# Shaping a minibinder against an Orf172 domain

A lysine at the end of a target helix anchors one side of this site: the starting binder surrounds its side chain with nonpolar residues and hydrogen-bonds to its backbone. The target is a bacteriophage T5 Orf172 DNA-binding domain-containing protein from Enterobacteriaceae, and the binder has 88 residues.

Target sequence: MNPVMAKDVLYVPSANGRKKKTPPSVIEGRVIEALSKLPYSVNYLGFVGDYIGVKSKVALSCECGREFVSNAGDVISKGSGCRACCVRKYNNLYSPCLYVLRCGEIGKVGISENIRVRLAQIRHRTRFDFTLIHREELPDIKTARRREKLIKKWICAGGAFDIQEGRTETFRFSQKQLNNIKNIAKAW

Starting binder: SSSLTEEEEEEDLRTFRRILDSDDDDEDNTEDGLIRRLLRQLMRIARRSGVDAAFRFLDRIIDGGDDYGINEFVLYRVLDAFEERLRQ

Predicted complex (target, then binder):
């Protein structure tokens, strides 16, 4: 693959009465702008193949050593960058975890594969503005269910609050109870 | 109180792919513009099938984010916007 900078790209501003394609230099500028906003360094190397506007392919080089090709539009609007560097930043949000939420005196425990989505669901369903106060990654679902069962039995004891959802997962919040939850999980 | 049928979910995925597959070069083809268009889709799903259906749809596309060429960070920004809209 032989990347070509925008000034050397073959470009016909208007053809066949169709909508005018954005000049390559404009798309190149937008790609470079978007890359500069990433929390890691990615260098723009040039266009590869035919220029077709935002669907054009661009060659990129990440600080981690990876070189790859993306659609310009993906970089500009979809946050595309280095797969490895980007995934590491958010990978832990999409893994099994034990969570503890709090809203005032209400504590809520649970397990989720995506705590951020789960939190949003709980806030909406219950109308309580829960916040995440403890998150613990779990190695597998069996470990997660075992810990949840123990916490429900010894901490929640059938539930403390009727919040229209997950009653058996609620407890009266205190720092002592939070510490008990953390210690139950670790002792096993 | 809400669920997607298989036909509804497939239609929503087709709409999502169409939103991602924009060939429009205009200035509104930005990350913020994409977030606004995806938020609009989520609000339509919520009105049609309930808020939980919209959350499940969003969870599904976050799980498959690499398959669609969209960074999951962008999708979490969409979730933030959706949650904010629901508070209003």
């Amino acid at each position: 693959m032989n990347p070509v900078m925008a000034k050397d790209v073959l470009y016909v501003p208007s053809a066949n009465g169709r909508k005018k394609k954005t000049p390559p230099s404009v798309i190149e500028g937008r790609v470079i702008e978007a890359l500069s906003k990433l929390p890691y360094s990615v260098n723009y190397l040039g266009f590869v193949g035919d220029y077709i506007g935002v669907k054009s392919k661009v060659a990129l080089s990440c600080e981690c050593g990876r070189e790859f090709v993306s659609n310009a539009g993906d970089v500009i609007s979809k946050g595309s960058g280095c797969r490895a560097c980007c995934v590491r930043k958010y990978n832990n949000l999409y893994s099994p975890c034990l969570y503890v939420l709090r809203c005032g005196e209400i504590g809520k425990v649970g397990i989720s594969e995506n705590i951020r989505v789960r939190l949003a669901q709980i806030r909406h369903r219950t109308r309580f503005d829960f916040t995440l106060i403890h998150r613990e990654e779990l190695p597998d679902i069996k470990t997660a269910r075992r810990r949840e069962k123990l916490i429900k039995k010894w901490i929640c004891a059938g539930g403390a609050f009727d919040i229209q959802e997950g009653r058996t997962e609620t407890f009266r919040f205190s720092q002592k109870q939070l510490n008990n939850i953390k210690n139950i999980a670790k002792a096993w | 109180s809400s669920s997607l049928t298989e036909e509804e979910e497939e239609e929503d995925l087709r709409t999502f792919r169409r939103i991602l597959d924009s060939d429009d070069d205009d200035e509104d083809n930005t990350e913020d513009g994409l977030i606004r268009r995806l938020l609009r889709q989520l609000m339509r799903i919520a009105r049609r099938s309930g808020v939980d259906a919209a959350f499940r749809f969003l969870d599904r596309i976050i799980d498959g984010g690499d398959d669609y060429g969209i960074n999951e960070f962008v999708l979490y920004r969409v979730l933030d916007a959706f949650e904010e809209r629901l508070r209003q």

Nothing here was made or tested; structures and outcomes alike are computed.

That lysine is target K78. Elsewhere, the binder's third and fourth helices lie against a target helix that includes R116, V117, A120, R123 and H124. Each round applies substitutions to the working design, the best binder so far, and is judged against it.

## The helical face and its rim

Round 1 makes D26E, F55Y and E83D. Binder D26 grazes target R30, F55 rests against target A120, Q121 and H124, and E83 forms salt bridges with target R116 and R123. The predicted effect on binding is strongly negative. Y55 keeps the same neighbors and E26 hydrogen-bonds to target T22, but binder D25 loses hydrogen bonds and D83 loses the salt bridges. Aspartate, one carbon shorter than glutamate, probably cannot reach.

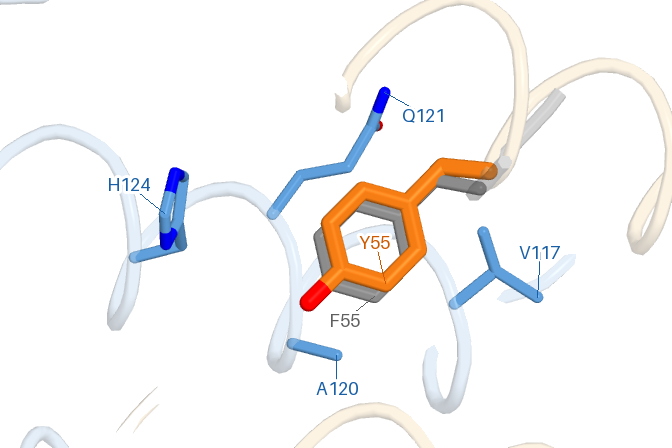
F55Y beside target V117, A120, Q121 and H124, with the old side chain gray, the new one orange and target residues blue. Each close-up shows one of several predicted models, with close polar atoms joined by dashes; the discussion ignores those that don't recur across predictions.

Round 2 tries D66N and L79P. Binder D66 pairs with target R83, while L79 nestles against target R116, V117 and A120. Where these substitutions are made, predicted affinity falls steeply. No reliable arrangement of the complex emerges. Proline lacks the backbone hydrogen a helix needs, so P79 may distort the fourth helix.

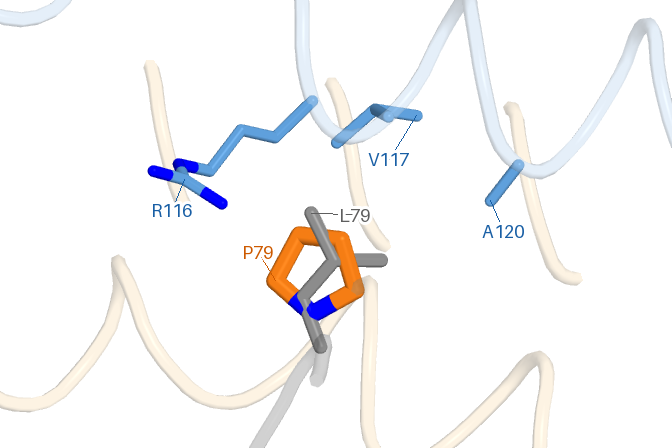
L79P with target R116, V117 and A120.

Round 3 combines E27P, in a loop that brushes target R30, with D66H, at the salt bridge to target R83. Owing to this pair, the modeled complex strengthens, and both substitutions enter the working design. H66 lies against the arginine without a salt bridge, and P27 still only brushes R30. The contacts do not explain the gain, though proline may stiffen the loop.

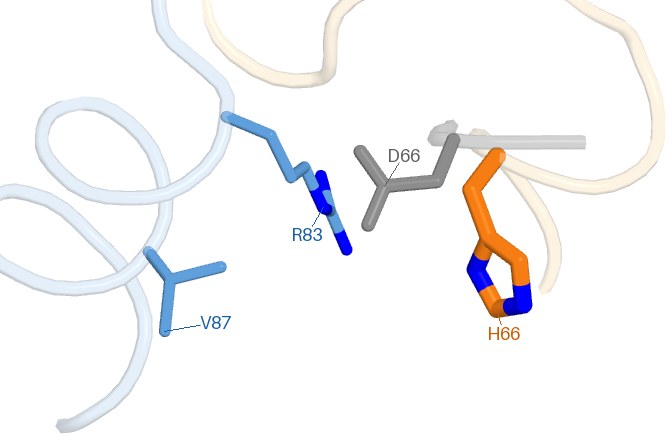
D66H with target R83 and V87.

## Around the lysine and along the helices

Round 4 makes E31I, D59Y and E83D. Binder E31 touches target S77, D59 now hydrogen-bonds to target N114, and E83 bridges the two arginines. When these are modeled, the complex is destabilized. I31 gains contact with target A34, K37 and G79, and Y59 hydrogen-bonds to the backbone of target R118 instead. D83 again forms no salt bridges, a loss that may outweigh the added packing.

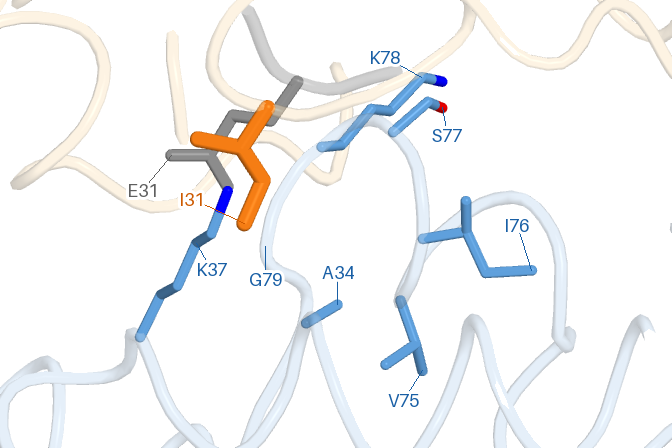
E31I with target A34, K37, I76, S77, K78 and G79.

Round 5 pairs L20V, beside target K78, with L86K, where leucine leans on target H124. The prediction is a regression from the working design. V20 preserves the lysine contacts, whereas K86 finds no lasting partner. A positive charge probably suits this arginine-rich helix poorly.

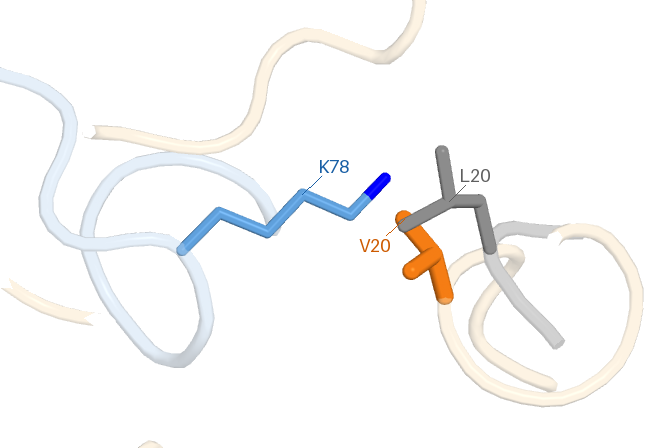
L20V with target K78.

Round 6 tries F55Y and N71H. Binder F55 covers target V117, A120, Q121 and H124, and N71 hydrogen-bonds to the backbone at target K78 and G79. The computed effect on binding is sharply negative. H71 keeps the K78 bond but loses the one to G79, and binder positions 55 and 86 both let go of H124. Tyrosine's extra hydroxyl may fit badly here.

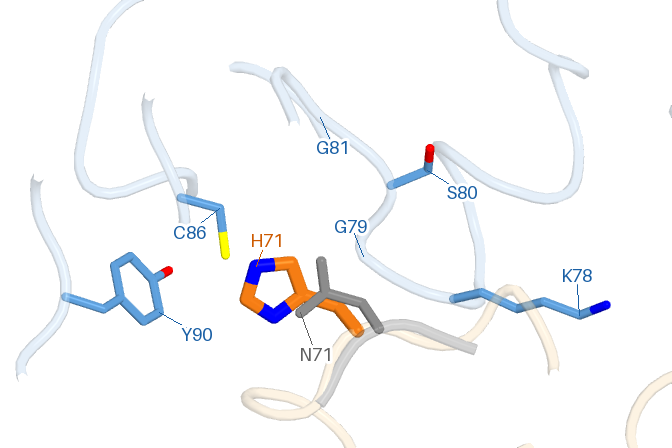
N71H with target K78, G79, C86 and Y90.

Round 7 makes F55Y, F73L and L79I. Binder F55 and L79 share target V117, while F73 meets target Y90. With these in place, expected affinity drops a long way. L73 still touches Y90, but Y55 loses H124, I79 loses V117, and binder Y76 no longer hydrogen-bonds to target N114. Side-chain shape seems to matter here as well as hydrophobicity.

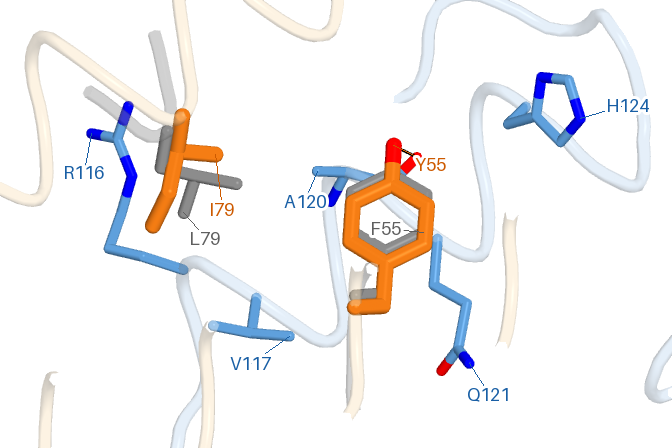
F55Y and L79I with target R116, V117, A120, Q121 and H124.

Round 8 introduces N71L, F73Y and Y76M. Binder N71 holds the target backbone at K78 and G79, F73 touches target Y90, and Y76 lies against target L93 and R116 while bonding to N114. Owing to these changes, the predicted complex weakens greatly. L71 disengages, Y73 leaves Y90, and M76 keeps its packing without the hydrogen bond. Neither leucine nor methionine can supply the polar group it replaces, a plausible cost.

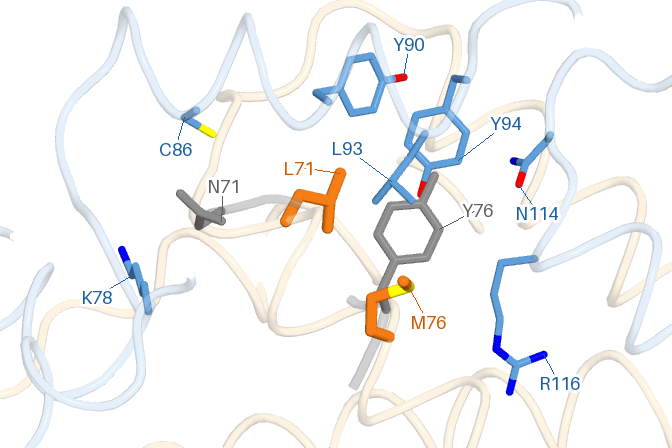
Y76M and N71L with target K78, Y90, L93, N114 and R116.

Round 9 makes L34W, E83K and L86F. Binder L34 touches target K78, E83 pairs with target R116 and R123, and L86 meets target H124. Modeling them destabilizes the complex severely. The binder cannot be placed with confidence, so new contacts are unknown. Charge reversal beside the arginines is a likely problem, and the larger rings may add crowding.

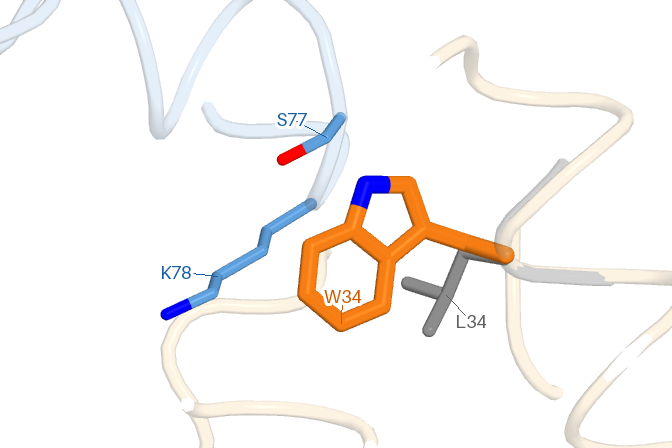
L34W, laid onto the earlier design's pose, with target S77 and K78.

## The patch around target A120

Round 10 combines F55Y and L79E, both at residues that cover target V117. The prediction is a large step back from the working design. The binder settles differently, with Y55 against target K149 and E79 paired with target R145 and K149. Glutamate probably favors those charges over being buried against valine.

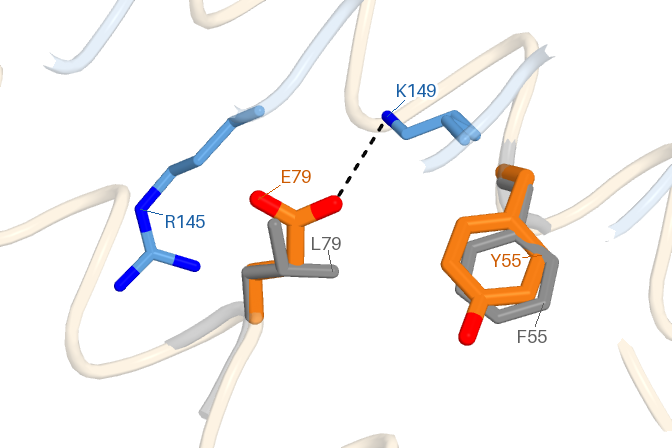
F55Y and L79E with target R145 and K149, the old binder laid onto the new pose.

Round 11 tries F55R and E83W, replacing residues that both touch target A120, the latter also bridging the arginines. The predicted effect on binding is heavily negative. The binder moves, R55 pairs with target D129, and W83 lies against target R123, D129 and T131. These contacts apparently cannot make up for the original ones, including binder D52's lost salt bridge to target R125.

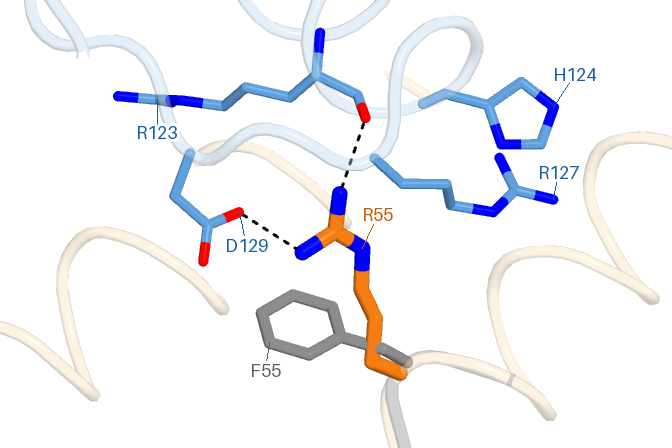
F55R with target R123, H124, R127 and D129, the old binder laid onto the new pose.

Round 12 makes L34I, D59Q and E83Q, at residues that respectively touch target K78, bond to target N114 and bridge the arginines. Where these are made, computed affinity plunges. I34 moves to target S77, Q59 loses the hydrogen bond, and Q83 touches only target A120. Glutamine has glutamate's length, suggesting that position 83 needs charge as well as reach.

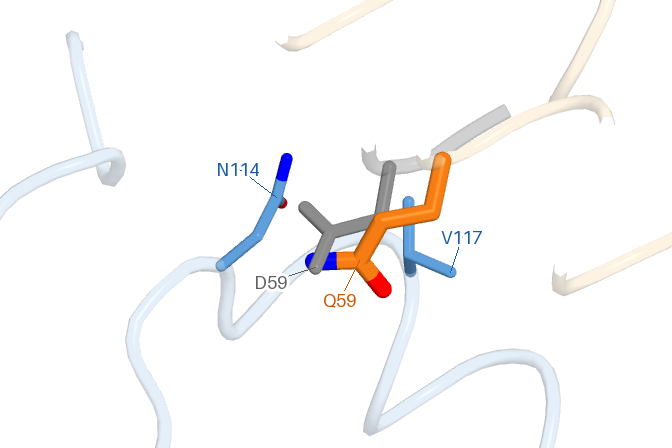
D59Q with target N114 and V117.

## The binder's loop and helix contacts

Round 13 applies P27W, N29M and F55T. Binder P27 skims target R30, N29 skims target I76 and S77, and F55 covers the A120 patch. With this trio, the modeled complex weakens drastically. No dependable binding geometry results. Threonine may be too small for the patch, though the loop changes could also contribute.

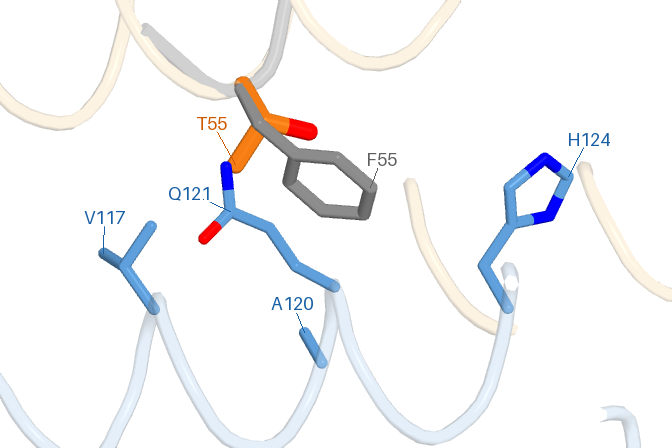
F55T, laid onto the earlier design's pose, with target V117, A120, Q121 and H124.

Round 14 makes I62L, E72M and R87H. Binder I62 touches target Y94, E72 pairs with target R83, and R87 sits near the like-charged target R123. When these are modeled, the complex loses stability. L62 and M72 both contact Y94, while H87 stays clear of the target. The R83 salt bridge disappears, but so does a repulsion, leaving the cause uncertain.

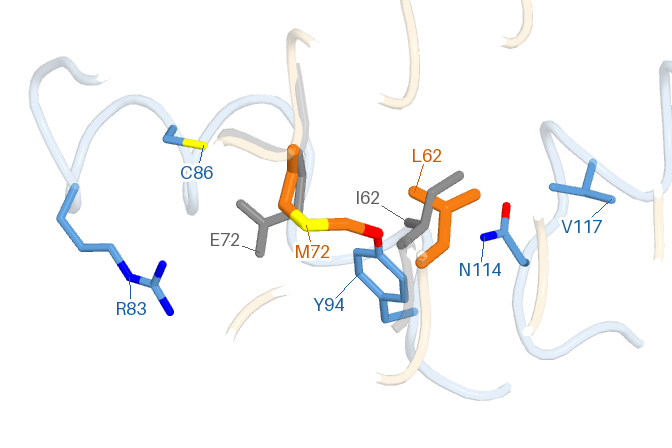
I62L and E72M with target R83, C86 and Y94.

Round 15 tries D24E, D59S and V74I. Binder D24 touches target V54, D59 bonds to target N114, and V74 grazes target K78. Predicted binding falls behind the working design. E24 adds target K55 and I74 fits closer to K78, but S59 loses the N114 bond, probably because serine is too short.

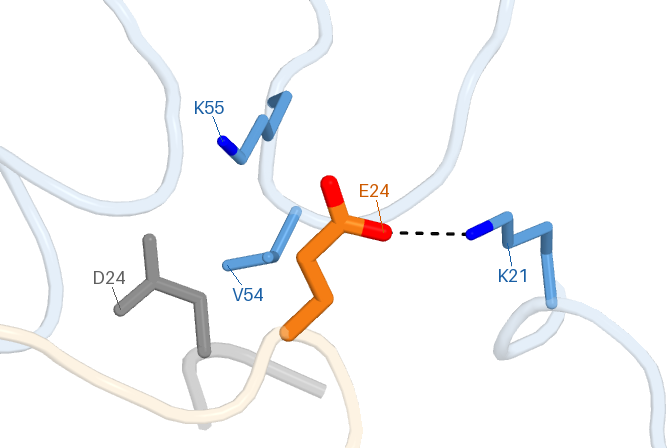
D24E with target K21, V54 and K55.

Round 16 combines F55H and L86A, both at residues resting on target H124. The expected effect on binding is markedly negative. The binder is displaced, and neither new residue keeps a stable contact. A more polar ring and a shortened side chain probably leave too little nonpolar surface.

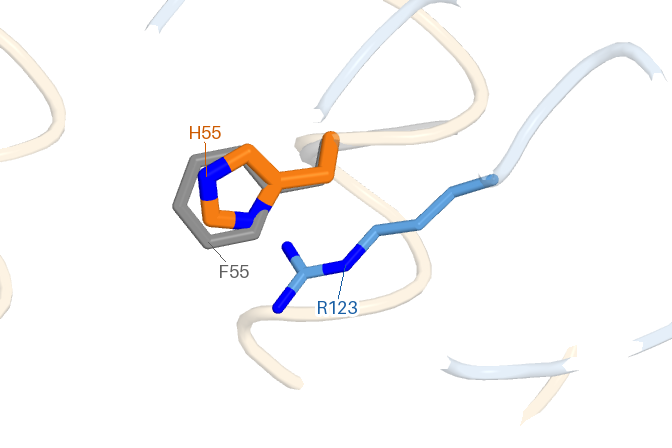
F55H with target R123, the old binder laid onto the new pose.

Round 17 makes D25A, E31M and E72P. Binder D25 lightly touches target T22 and V54, E31 meets target S77, and E72 pairs with target R83. Where these are made, predicted affinity climbs, and all three are kept. A25 has no lasting contact. M31 spreads across target A34, K37, S77, K78 and G79 and forms a backbone hydrogen bond with target I76. P72 trades the salt bridge for target C86 and Y90, and binder N71 gains a hydrogen bond to target Y40. Broader packing plausibly helps, and proline is well tolerated at the start of a helix, but no substitution is isolated.

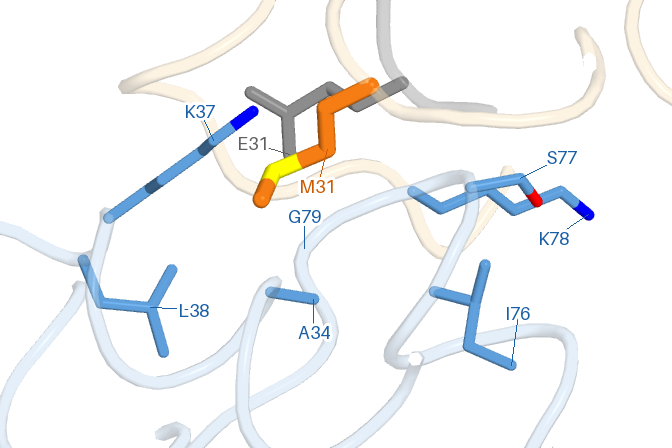
E31M with target A34, K37, I76, S77, K78 and G79.

## The whole interface

The best design overall carries D25A, E27P, E31M, D66H and E72P. It is predicted to bind better than the starting binder, with a confidently modeled interface.

Final binder: SSSLTEEEEEEDLRTFRRILDSDDADPDNTMDGLIRRLLRQLMRIARRSGVDAAFRFLDRIIDGGHDYGINPFVLYRVLDAFEERLRQ

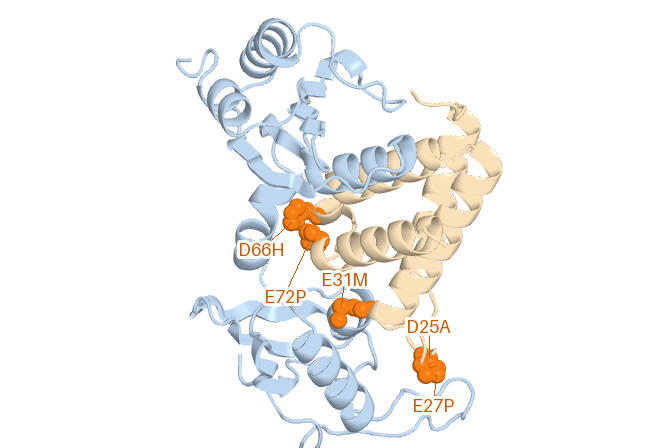
The final complex, with the target pale blue, the binder pale orange and side chains that differ from the start as orange spheres.

Because substitutions always come in groups, these preferences are inferences. Along the target helix, the predictions favor nonpolar cover for V117, A120 and H124 from binder F55, L79 and L86. Around that patch they favor acids, with binder E83 reaching target R116 and R123, and hydrogen bonds to target N114 from binder D59 and Y76.

Near target K78, they favor binder N71 for its hydrogen bonds, flanked by nonpolar L20, M31 and L34, with P72 and F73 against target Y90. Salt bridges to target R83 appear dispensable.

The predictions argue against replacing binder F55, even with tyrosine, against shortening E83 or removing its charge, and against proline or charge at position 79. New contacts seem to pay off only when this core stays intact.